# Reading a Binder Interface on a Glyoxalase/Bleomycin Resistance/Dioxygenase Superfamily Protein

We start with the target surface. The binder covers a patch built from strands, two loops and a short helical stretch. Its middle is largely nonpolar, while acidic side chains sit along parts of its border. The target is a Glyoxalase/Bleomycin resistance/Dioxygenase superfamily protein, and the chain shown may be only one domain of it.

Target sequence: MSSKTNKIFVNLPVENLDRSVEFFTQLGYTFNPQFTDENATCMIISESIFAMLLVKPYFKGFTKKEIPNTTTDSEVIVALSADTRATVDELVDNAIKAGAKITNEPSDLGFMYSRSFQDLDGHLWEIVYMDESTVDEG

The binder is a minibinder of 82 residues.

Starting binder sequence: QRRRAGQSAADRAETREFINALYAIFLRYRQVPSDEMRRLFFELGRRVRAARARGDKAEQRRIIRVYRQRLDRVYEEYYANQ

Predicted starting complex, target first:
């Protein structure tokens, strides 16, 4: 039997919460207003996938470790699936328009396709499409 | 509805496991910049599409086992020659 875990909340430190909310809104994400104040918000990525965006002073309350300098250091890469090749392109193109940086060339391996970006706080994101088509077009 | 009546919960779970394994394979090897890796992924995609179109679960399981080994060998050969 697999794990009973059915949600993920990725906690990400941000320099400026309003800036981050504006950035991710341009990518098409929404936020849970019940969990939004000057220190934090809950970004809704999908029904079971969330990111908590936390201003750095608030994030520091959860750990005794240093927040890494994301200009020079990596910490994690967050990979998210997308339903279509077009969704990968739209999401990443919108991120670039909103100020993200391109970090890698697209990976186009036929039935799998991905693009990546570094957001305004240096967090690394990858958006992945898999062609799941079959001959049965219901 | 894109799903047919009669598809079992076990069948859906096995399909989900197969799809998840393909994501894991992609995420493991996507950074190797070799023509052979690219060729193998295109071949993998063709095999996956055919196996899914037929509902061939035995072939789906074989694909995961075989291509993990093949992609590992390509990965090792690429970095052994750098």
């Amino acid at each position: 039997m697999s794990s009973k875990t059915n949600k993920i909340f990725v906690n990400l430190p941000v320099e400026n919460l309003d800036r981050s909310v504006e950035f991710f809104t341009q990518l098409g994400y929404t936020f849970n207003p019940q969990f939004t104040d000057e220190n934090a918000t809950c970004m809704i990525i999908s029904e079971s996938i969330f990111a908590m965006l936390l201003v750095k002073p608030y994030f520091k309350g959860f750990t005794k470790k240093e927040i890494p300098n994301t200009t020079t250091d990596s910490e994690v890469i967050v990979a998210l699936s997308a339903d279509t090749r077009a969704t990968v392109d739209e999401l990443v193109d919108n991120a670039i328009k909103a100020g993200a940086k391109i970090t890698n060339e697209p990976s186009d391996l036929g039935f799998m396709y991905s693009r990546s970006f570094q957001d305004l706080d240096g967090h690394l994101w990858e958006i992945v499409y898999m062609d799941e088509s079959t001959v049965d077009e219901g | 509805q894109r799903r047919r009546a009669g598809q079992s919960a076990a069948d859906r779970a096995e399909t989900r496991e197969f799809i998840n394994a393909l994501y894991a394979i992609f995420l493991r090897y996507r950074q190797v910049p070799s023509d052979e890796m690219r060729r193998l992924f295109f071949e993998l995609g063709r095999r996956v599409r055919a196996a899914r179109a037929r509902g061939d679960k035995a072939e789906q399981r074989r694909i995961i086992r075989v291509y993990r080994q093949r992609l590992d060998r390509v990965y090792e050969e690429y970095y052994a020659n750098q």

On the target, Ala79, Ser81, Met112, Val128 and Met130 lie in strands, with Leu109, Gly110 and Phe111 in a neighboring loop. Glu126, Asp131 and Glu132 bring negative charge, and Thr134 and Val135 lie in the helical stretch.

The binder meets this patch with two helices. From helix 1, Ile19, Leu22, Tyr23 and Phe26 cover the strands. From helix 2, Phe41, Phe42 and Leu44 cover the loop, while Arg49 pairs with target Asp131. Between the helices, binder Arg30 pairs with target Glu126.

Every structure and every binding effect here is a plausible guess from a structure prediction model, not a laboratory measurement. Each design is compared with the best so far, the incumbent.

## 1. R52S

R52S, applied to this binder, yields a predicted tighter binder of the target, and it becomes the incumbent. Position 52 is on helix 2. The old arginine hydrogen-bonds to the backbone of target Glu132 and lies against Thr134. The new serine hydrogen-bonds to the backbone of Thr134 instead and touches Val135, which binder Phe18 now reaches too. A plausible reason is size: a short polar side chain lets the helix sit close to Val135 and still make a hydrogen bond.

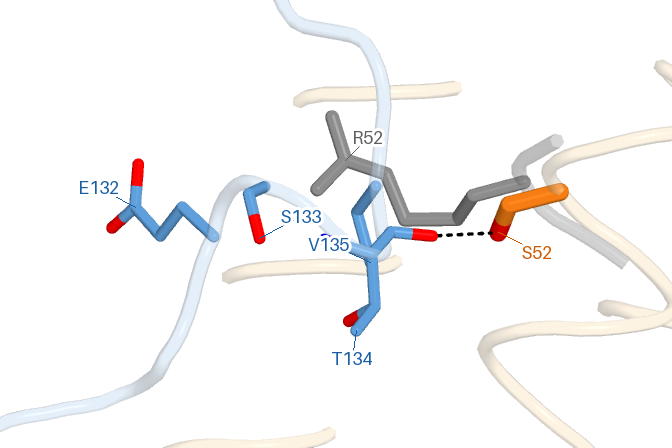
Close-up of R52S, with the old side chain in gray, the new one in orange, and target residues Glu132, Ser133, Thr134 and Val135 in blue. These views use one predicted model apiece and draw its polar contacts as dashes; a bond that most other predictions lack is treated as absent in the text.

## 2. G45R

Computationally, the binder carrying G45R binds unfavorably compared with the incumbent, so the mutation is dropped. Gly45, on helix 2, only grazes target Phe111. Arginine does far more on paper: it covers Phe111 and Thr134, hydrogen-bonds to Thr134 and pairs with Asp131. Meanwhile binder Leu22 loses Phe111, Tyr23 loses Met112 and Phe42 loses Gly110. Perhaps the long side chain is too bulky here, and its new polar contacts don't repay the disturbed nonpolar ones.

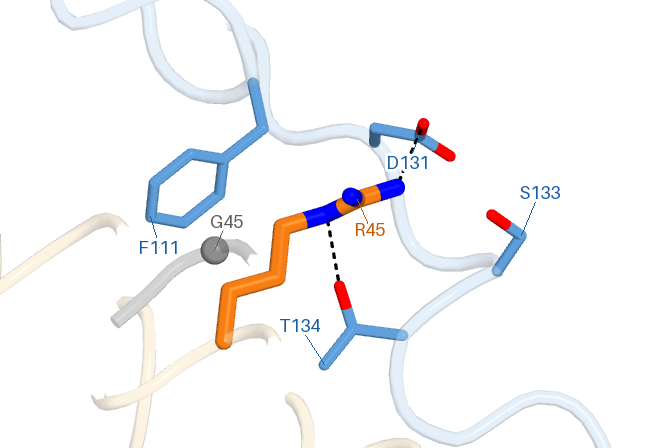
Close-up of G45R with target residues Phe111, Asp131, Ser133 and Thr134.

## 3. I19G and L22Y

The sequence containing I19G and L22Y is predicted to bind the target much more loosely, and the incumbent stays. Both positions are on helix 1. Ile19 covers target Met130, Glu132 and Val135, and Leu22 covers Phe111 and Met130. With both changed, the model can't place the binder reliably, so there are no new contacts to interpret. Glycine removes a nonpolar side chain and tyrosine adds a polar hydroxyl; either could hurt, and this pair can't tell us how the blame divides.

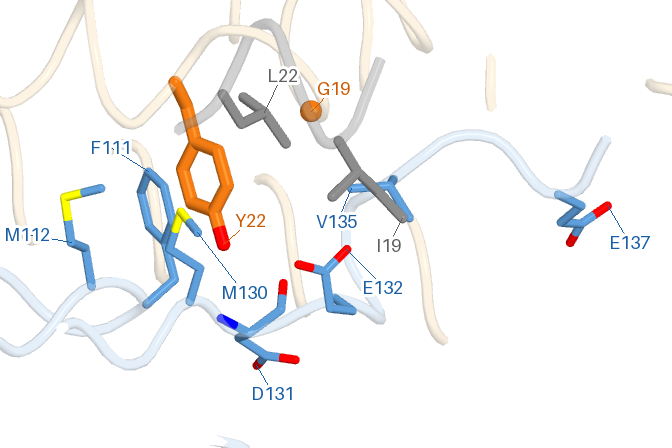
Close-up of I19G and L22Y with target residues Phe111, Met112, Met130, Asp131, Glu132, Val135 and Glu137.

## 4. Q1S

We look at Q1S next. Predicted call: it does nothing to binding, and the incumbent stays. Residue 1 is in the loose leading end of the binder. Neither the glutamine nor the serine holds a lasting contact with the target. Swapping one small-to-medium polar side chain for another out here probably leaves the interface undisturbed.

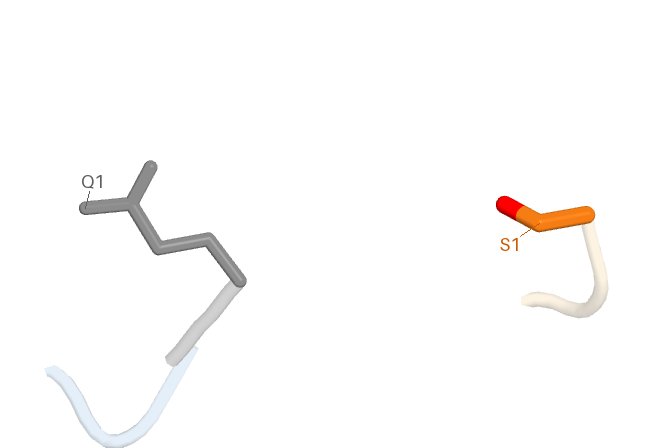
Close-up of Q1S, with the old binder laid onto the new pose and no target residue near enough to draw.

## 5. F18I

After F18I, the binder is expected to show a gain in affinity over the incumbent, and the mutation is carried forward. Position 18 is on helix 1, where phenylalanine touches target Val135. Isoleucine keeps that contact. Around it, binder Val48 picks up Thr134 and Val135, and Arg49 gains a hydrogen bond to Ser133, while Tyr23 gives up one to Glu132. The inference is that a slimmer nonpolar side chain still suits Val135 and leaves its neighbors more room.

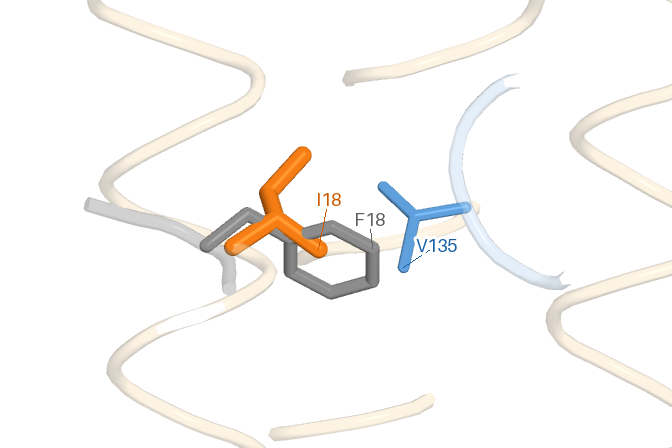
Close-up of F18I with target residue Val135.

## 6. F42Y

Per the model, F42Y probably does not alter affinity for the target, so the incumbent stays. Phe42, on helix 2, lies over target Leu109 and Gly110, and tyrosine lies over the same two. The aromatic ring is common to both, which may be why so little changes. The added hydroxyl finds no listed partner.

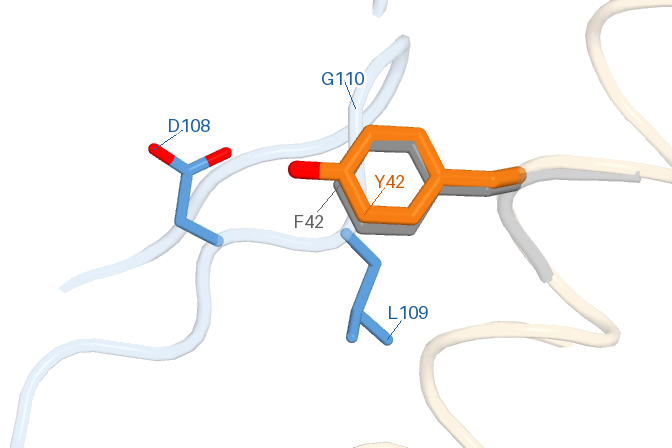
Close-up of F42Y with target residues Asp108, Leu109 and Gly110.

## 7. F26Y

F26Y, applied to this binder, yields a binder predicted to be equivalent to the incumbent, which stays. Phe26, on helix 1, is buried against target Ser107, Leu109, Met112, Ser114 and Val128. Tyrosine keeps most of that packing and adds hydrogen bonds to Ser107 and Ser114. On the other side of the ledger, the backbone of binder Arg30 loses its hydrogen bond to Ser107. The polar gain may simply be offset by that loss and by the cost of burying a hydroxyl.

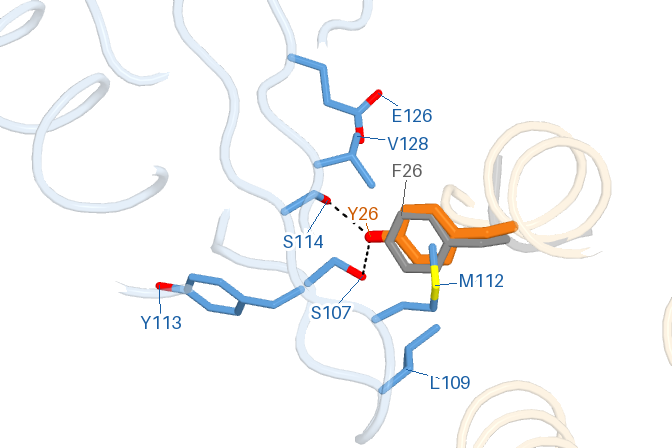
Close-up of F26Y with target residues Ser107, Leu109, Met112, Tyr113, Ser114, Glu126 and Val128.

## 8. G45P

Computationally, the binder carrying G45P binds far less favorably than the incumbent, and the mutation is dropped. We are back at position 45 on helix 2. Glycine grazes target Phe111 and Thr134; proline rests more firmly on Phe111. Elsewhere, Arg38 lets go of Leu109, Phe42 lets go of Gly110, and the Arg30 backbone loses its bond to Ser107. Proline fits poorly inside a helix, so a disturbed helix 2 is the likely reason.

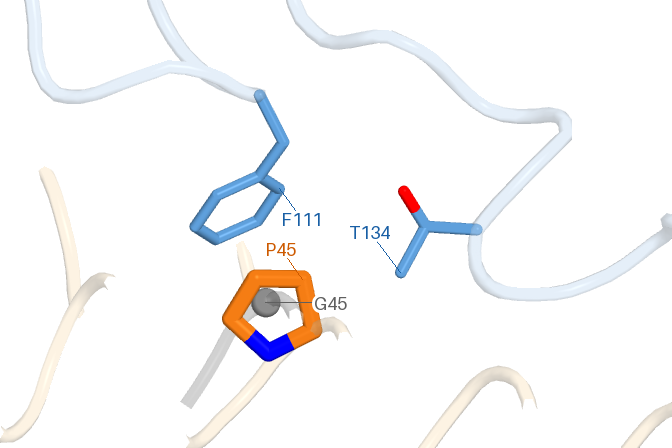
Close-up of G45P with target residues Phe111 and Thr134.

## 9. A53R

The sequence containing A53R is predicted to bind the target with unchanged tightness, and the incumbent stays. Ala53, on helix 2, sits near target Glu137 with hardly any contact. Arginine lies against Glu137 and forms a salt bridge with it. The contacts alone would suggest a gain, and they don't explain its absence. Possibly the attraction is offset by the cost of drawing both charges away from water.

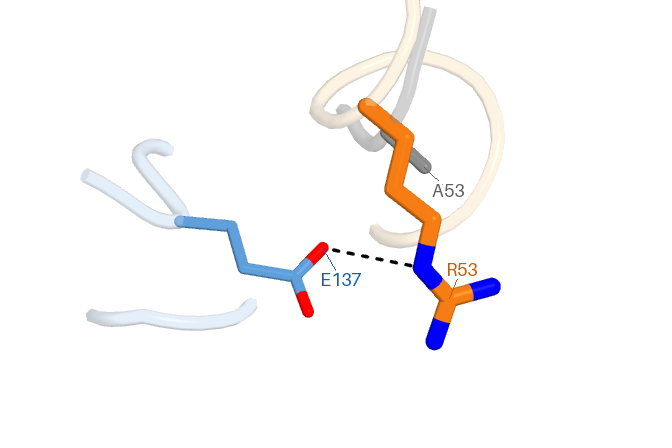
Close-up of A53R with target residue Glu137.

## 10. F42M

Now F42M. Predicted call: it does nothing to binding, and the incumbent stays. Phe42 covers target Leu109 and Gly110; methionine keeps Leu109 only. Binder Leu44 also loses Phe111, and the Arg30 backbone loses Ser107. Even so, the prediction holds level. Methionine is nonpolar as well, so the surviving contact with Leu109 may be enough.

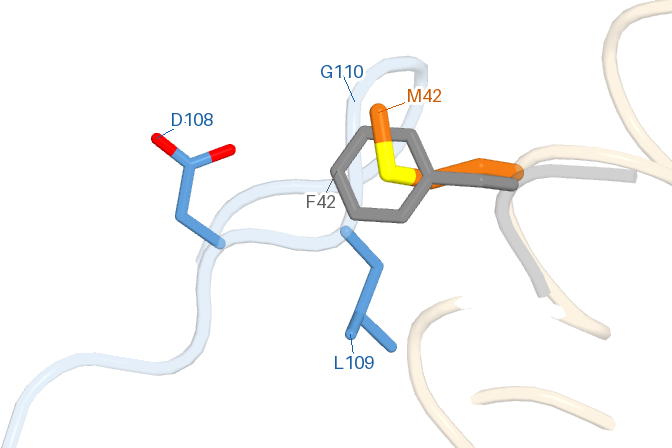
Close-up of F42M with target residues Asp108, Leu109 and Gly110.

## 11. F41R

After F41R, the binder is expected to show a loss in affinity relative to the incumbent, so the mutation is dropped. Phe41 neighbors Phe42 on helix 2 and also covers target Leu109. Arginine still touches Leu109, but binder Arg38 no longer does, and Leu22 loses Phe111. A charged side chain is probably a poor partner for nonpolar Leu109, even where contact persists.

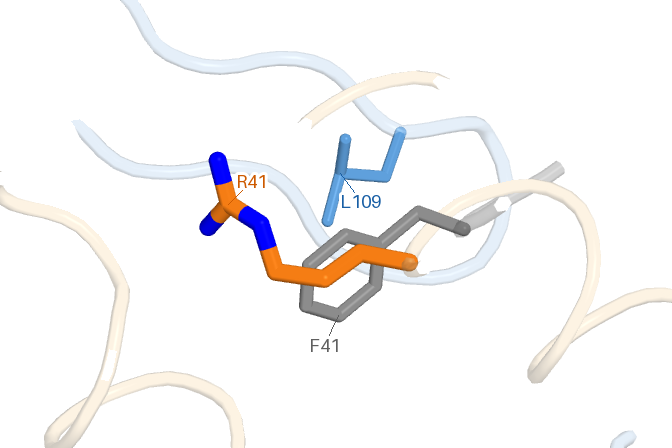
Close-up of F41R with target residue Leu109.

## 12. R49Q and Q60N

Per the model, R49Q and Q60N together probably lower affinity for the target, and the incumbent stays. Arg49, on helix 2, pairs with target Asp131 and Glu137 and hydrogen-bonds to Ser133 and Thr134. Glutamine keeps only its packing on Thr134. Gln60, on helix 3, hydrogen-bonds to the backbone of Val135, and the shorter asparagine holds no lasting contact. Lost charge and lost reach are both plausible causes, and the pair doesn't separate them.

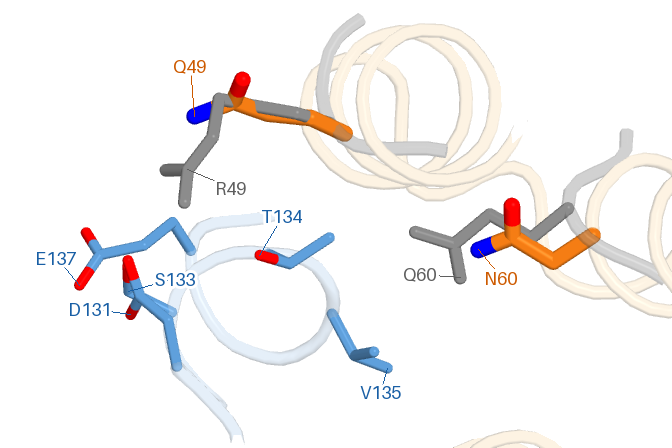
Close-up of R49Q and Q60N with target residues Asp131, Ser133, Thr134, Val135 and Glu137.

## 13. Y23W and L27F

Y23W and L27F, applied together to this binder, yield a predicted tighter binder of the target, and both are carried into the new incumbent. Both positions are on helix 1, facing the strands. Tryptophan covers the same residues as tyrosine did: target Ser81, Met112, Val128 and Met130. Leu27 only skims the target, whereas phenylalanine settles on Ala79 and Val128. More nonpolar aromatic surface over the strands is a reasonable explanation, though the share owed to each mutation is unknown.

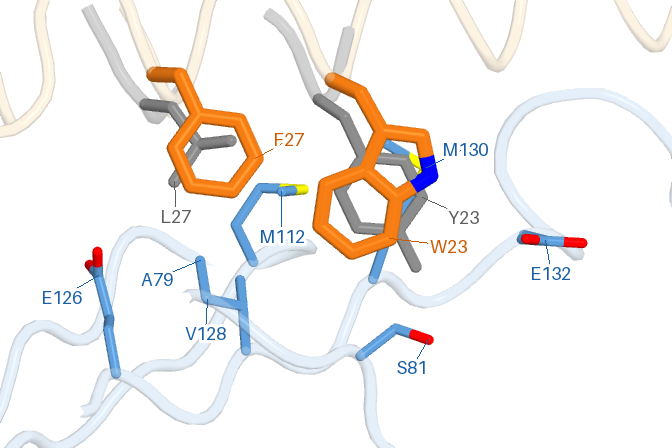
Close-up of Y23W and L27F with target residues Ala79, Ser81, Met112, Glu126, Val128, Met130 and Glu132.

## 14. F42Y

Computationally, the binder carrying F42Y binds comparably to the incumbent, which stays. This mutation has been seen before, but now helix 1 carries Trp23 and Phe27. Phenylalanine and tyrosine again cover target Leu109 and Gly110 alike. The shared ring still seems to be what counts.

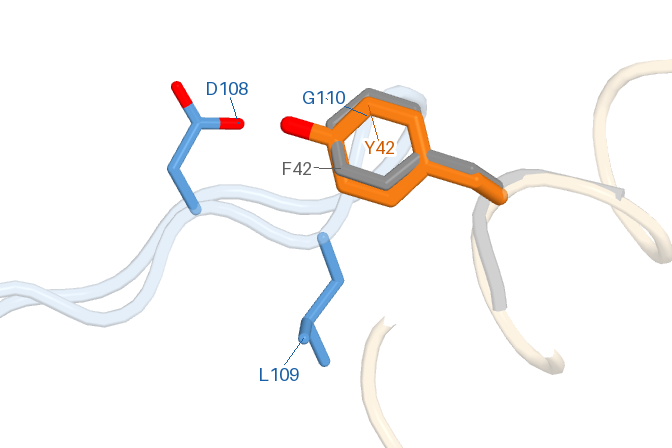
Close-up of F42Y with target residues Asp108, Leu109 and Gly110.

## 15. Q1S

The sequence containing Q1S is predicted to bind the target with unchanged tightness, and the incumbent stays. This too is a repeat on the newer background. Neither side chain keeps hold of the target, so there is little for the mutation to alter.

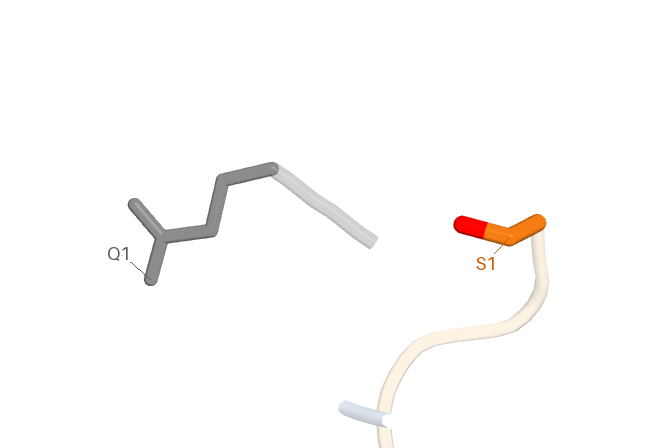
Close-up of Q1S, with the old binder laid onto the new pose and no target residue near enough to draw.

## 16. R16D and R49K

R16D and R49K come as a pair. Predicted call: they do nothing to binding, and the incumbent stays. Residue 16, on helix 1, has no lasting target contact before or after. At 49, lysine loses the listed salt bridge with target Asp131 and the side chain's bond to Thr134, but keeps a hydrogen bond to Ser133 and the packing on Thr134. Lysine also keeps the positive charge near an acidic patch, which may be enough.

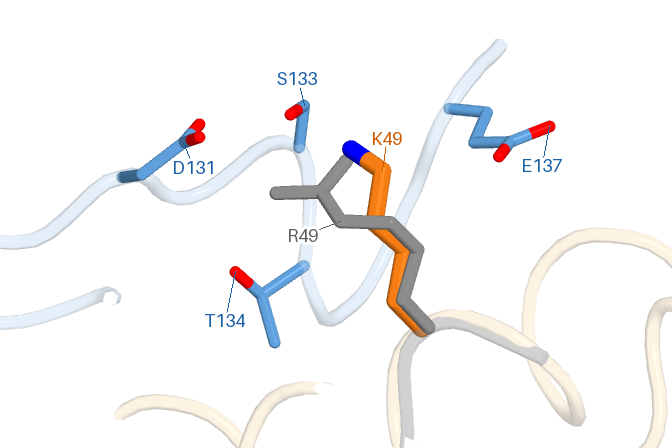
Close-up of R49K with target residues Asp131, Ser133, Thr134 and Glu137.

## 17. A9P

After A9P, the binder is expected to show parity in affinity with the incumbent, which stays. Residue 9 is on helix 1, away from the target, and neither alanine nor proline makes a steady contact. Binder Phe41 gains target Phe111, with no predicted benefit. Proline can strain a helix, but any strain here apparently doesn't reach the interface.

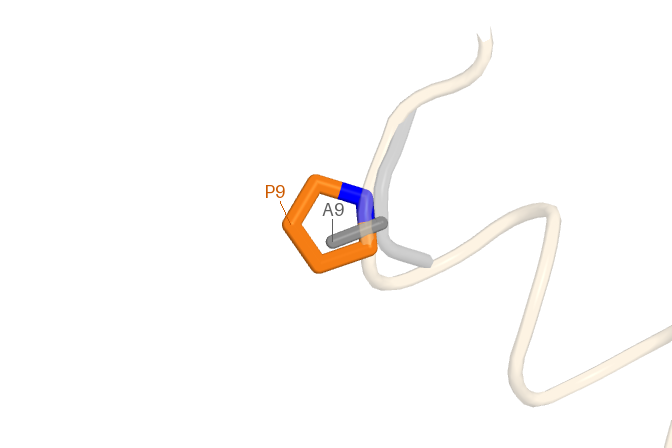
Close-up of A9P, with no target residue near enough to draw.

## 18. F27R and R49A

Per the model, F27R and R49A together probably lower affinity for the target by a wide margin, and both are dropped. Phe27 covers target Ala79 and Val128; arginine trades that for a salt bridge with Glu126. Arg49 pairs with Asp131 and bonds to Ser133 and Thr134; alanine only touches Thr134. Lost nonpolar cover and lost positive charge could each contribute, in proportions we can't assign.

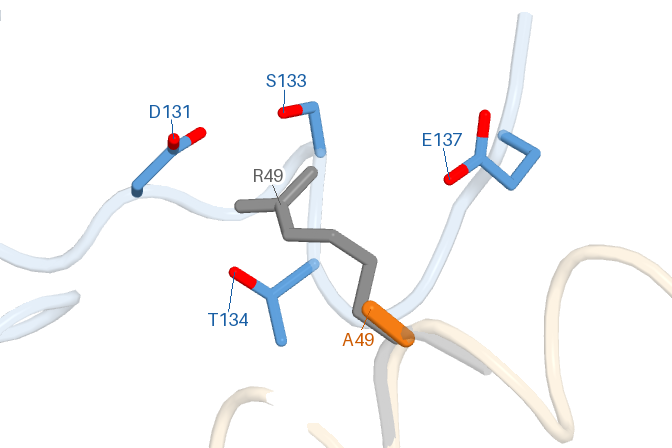
Close-up of R49A with target residues Asp131, Ser133, Thr134 and Glu137.

## The best design

The overall best is the incumbent that carries R52S, F18I, Y23W and L27F. It is predicted to bind far better than the starting binder, in a confidently modelled pose.

Final binder sequence: QRRRAGQSAADRAETREIINALWAIFFRYRQVPSDEMRRLFFELGRRVRAASARGDKAEQRRIIRVYRQRLDRVYEEYYANQ

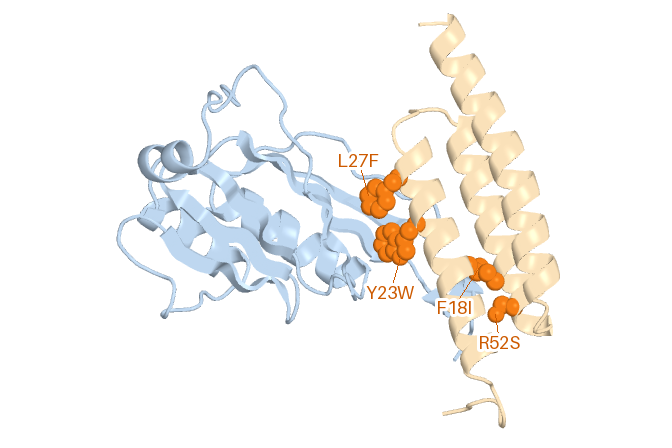
The whole final complex, with the target in pale blue, the binder in pale orange, and the side chains that differ from the start as orange spheres.

## What this target wants from a binder

The predictions favor a broad nonpolar face on helix 1. Positions 19, 22, 23, 26 and 27 cover target Met112, Val128, Met130 and their neighbors. Large aromatics look good at 23 and 27, though they were only tried together. Position 26 accepts phenylalanine or tyrosine. Changing 19 and 22 together is predicted to be very costly.

Over target Leu109, position 42 accepts phenylalanine, tyrosine or methionine, while position 41 favors phenylalanine over arginine. Position 45 favors glycine: both arginine and proline are predicted to hurt, even as they gain contact.

Near target Val135, the predictions favor modest side chains: isoleucine at 18 and serine at 52. At 49, beside Asp131, a positive charge looks useful. Lysine does as well as arginine, while glutamine and alanine appear only in weakened pairs, so that lesson stays tentative. So does the value of Gln60.

Above all, avoid counting contacts as if they were affinity. New salt bridges at 45, 53 and 27 bring no predicted gain, and at 45 and 27 they come with losses. On this surface, the predictions favor keeping the nonpolar cover intact first and placing charge at its edge.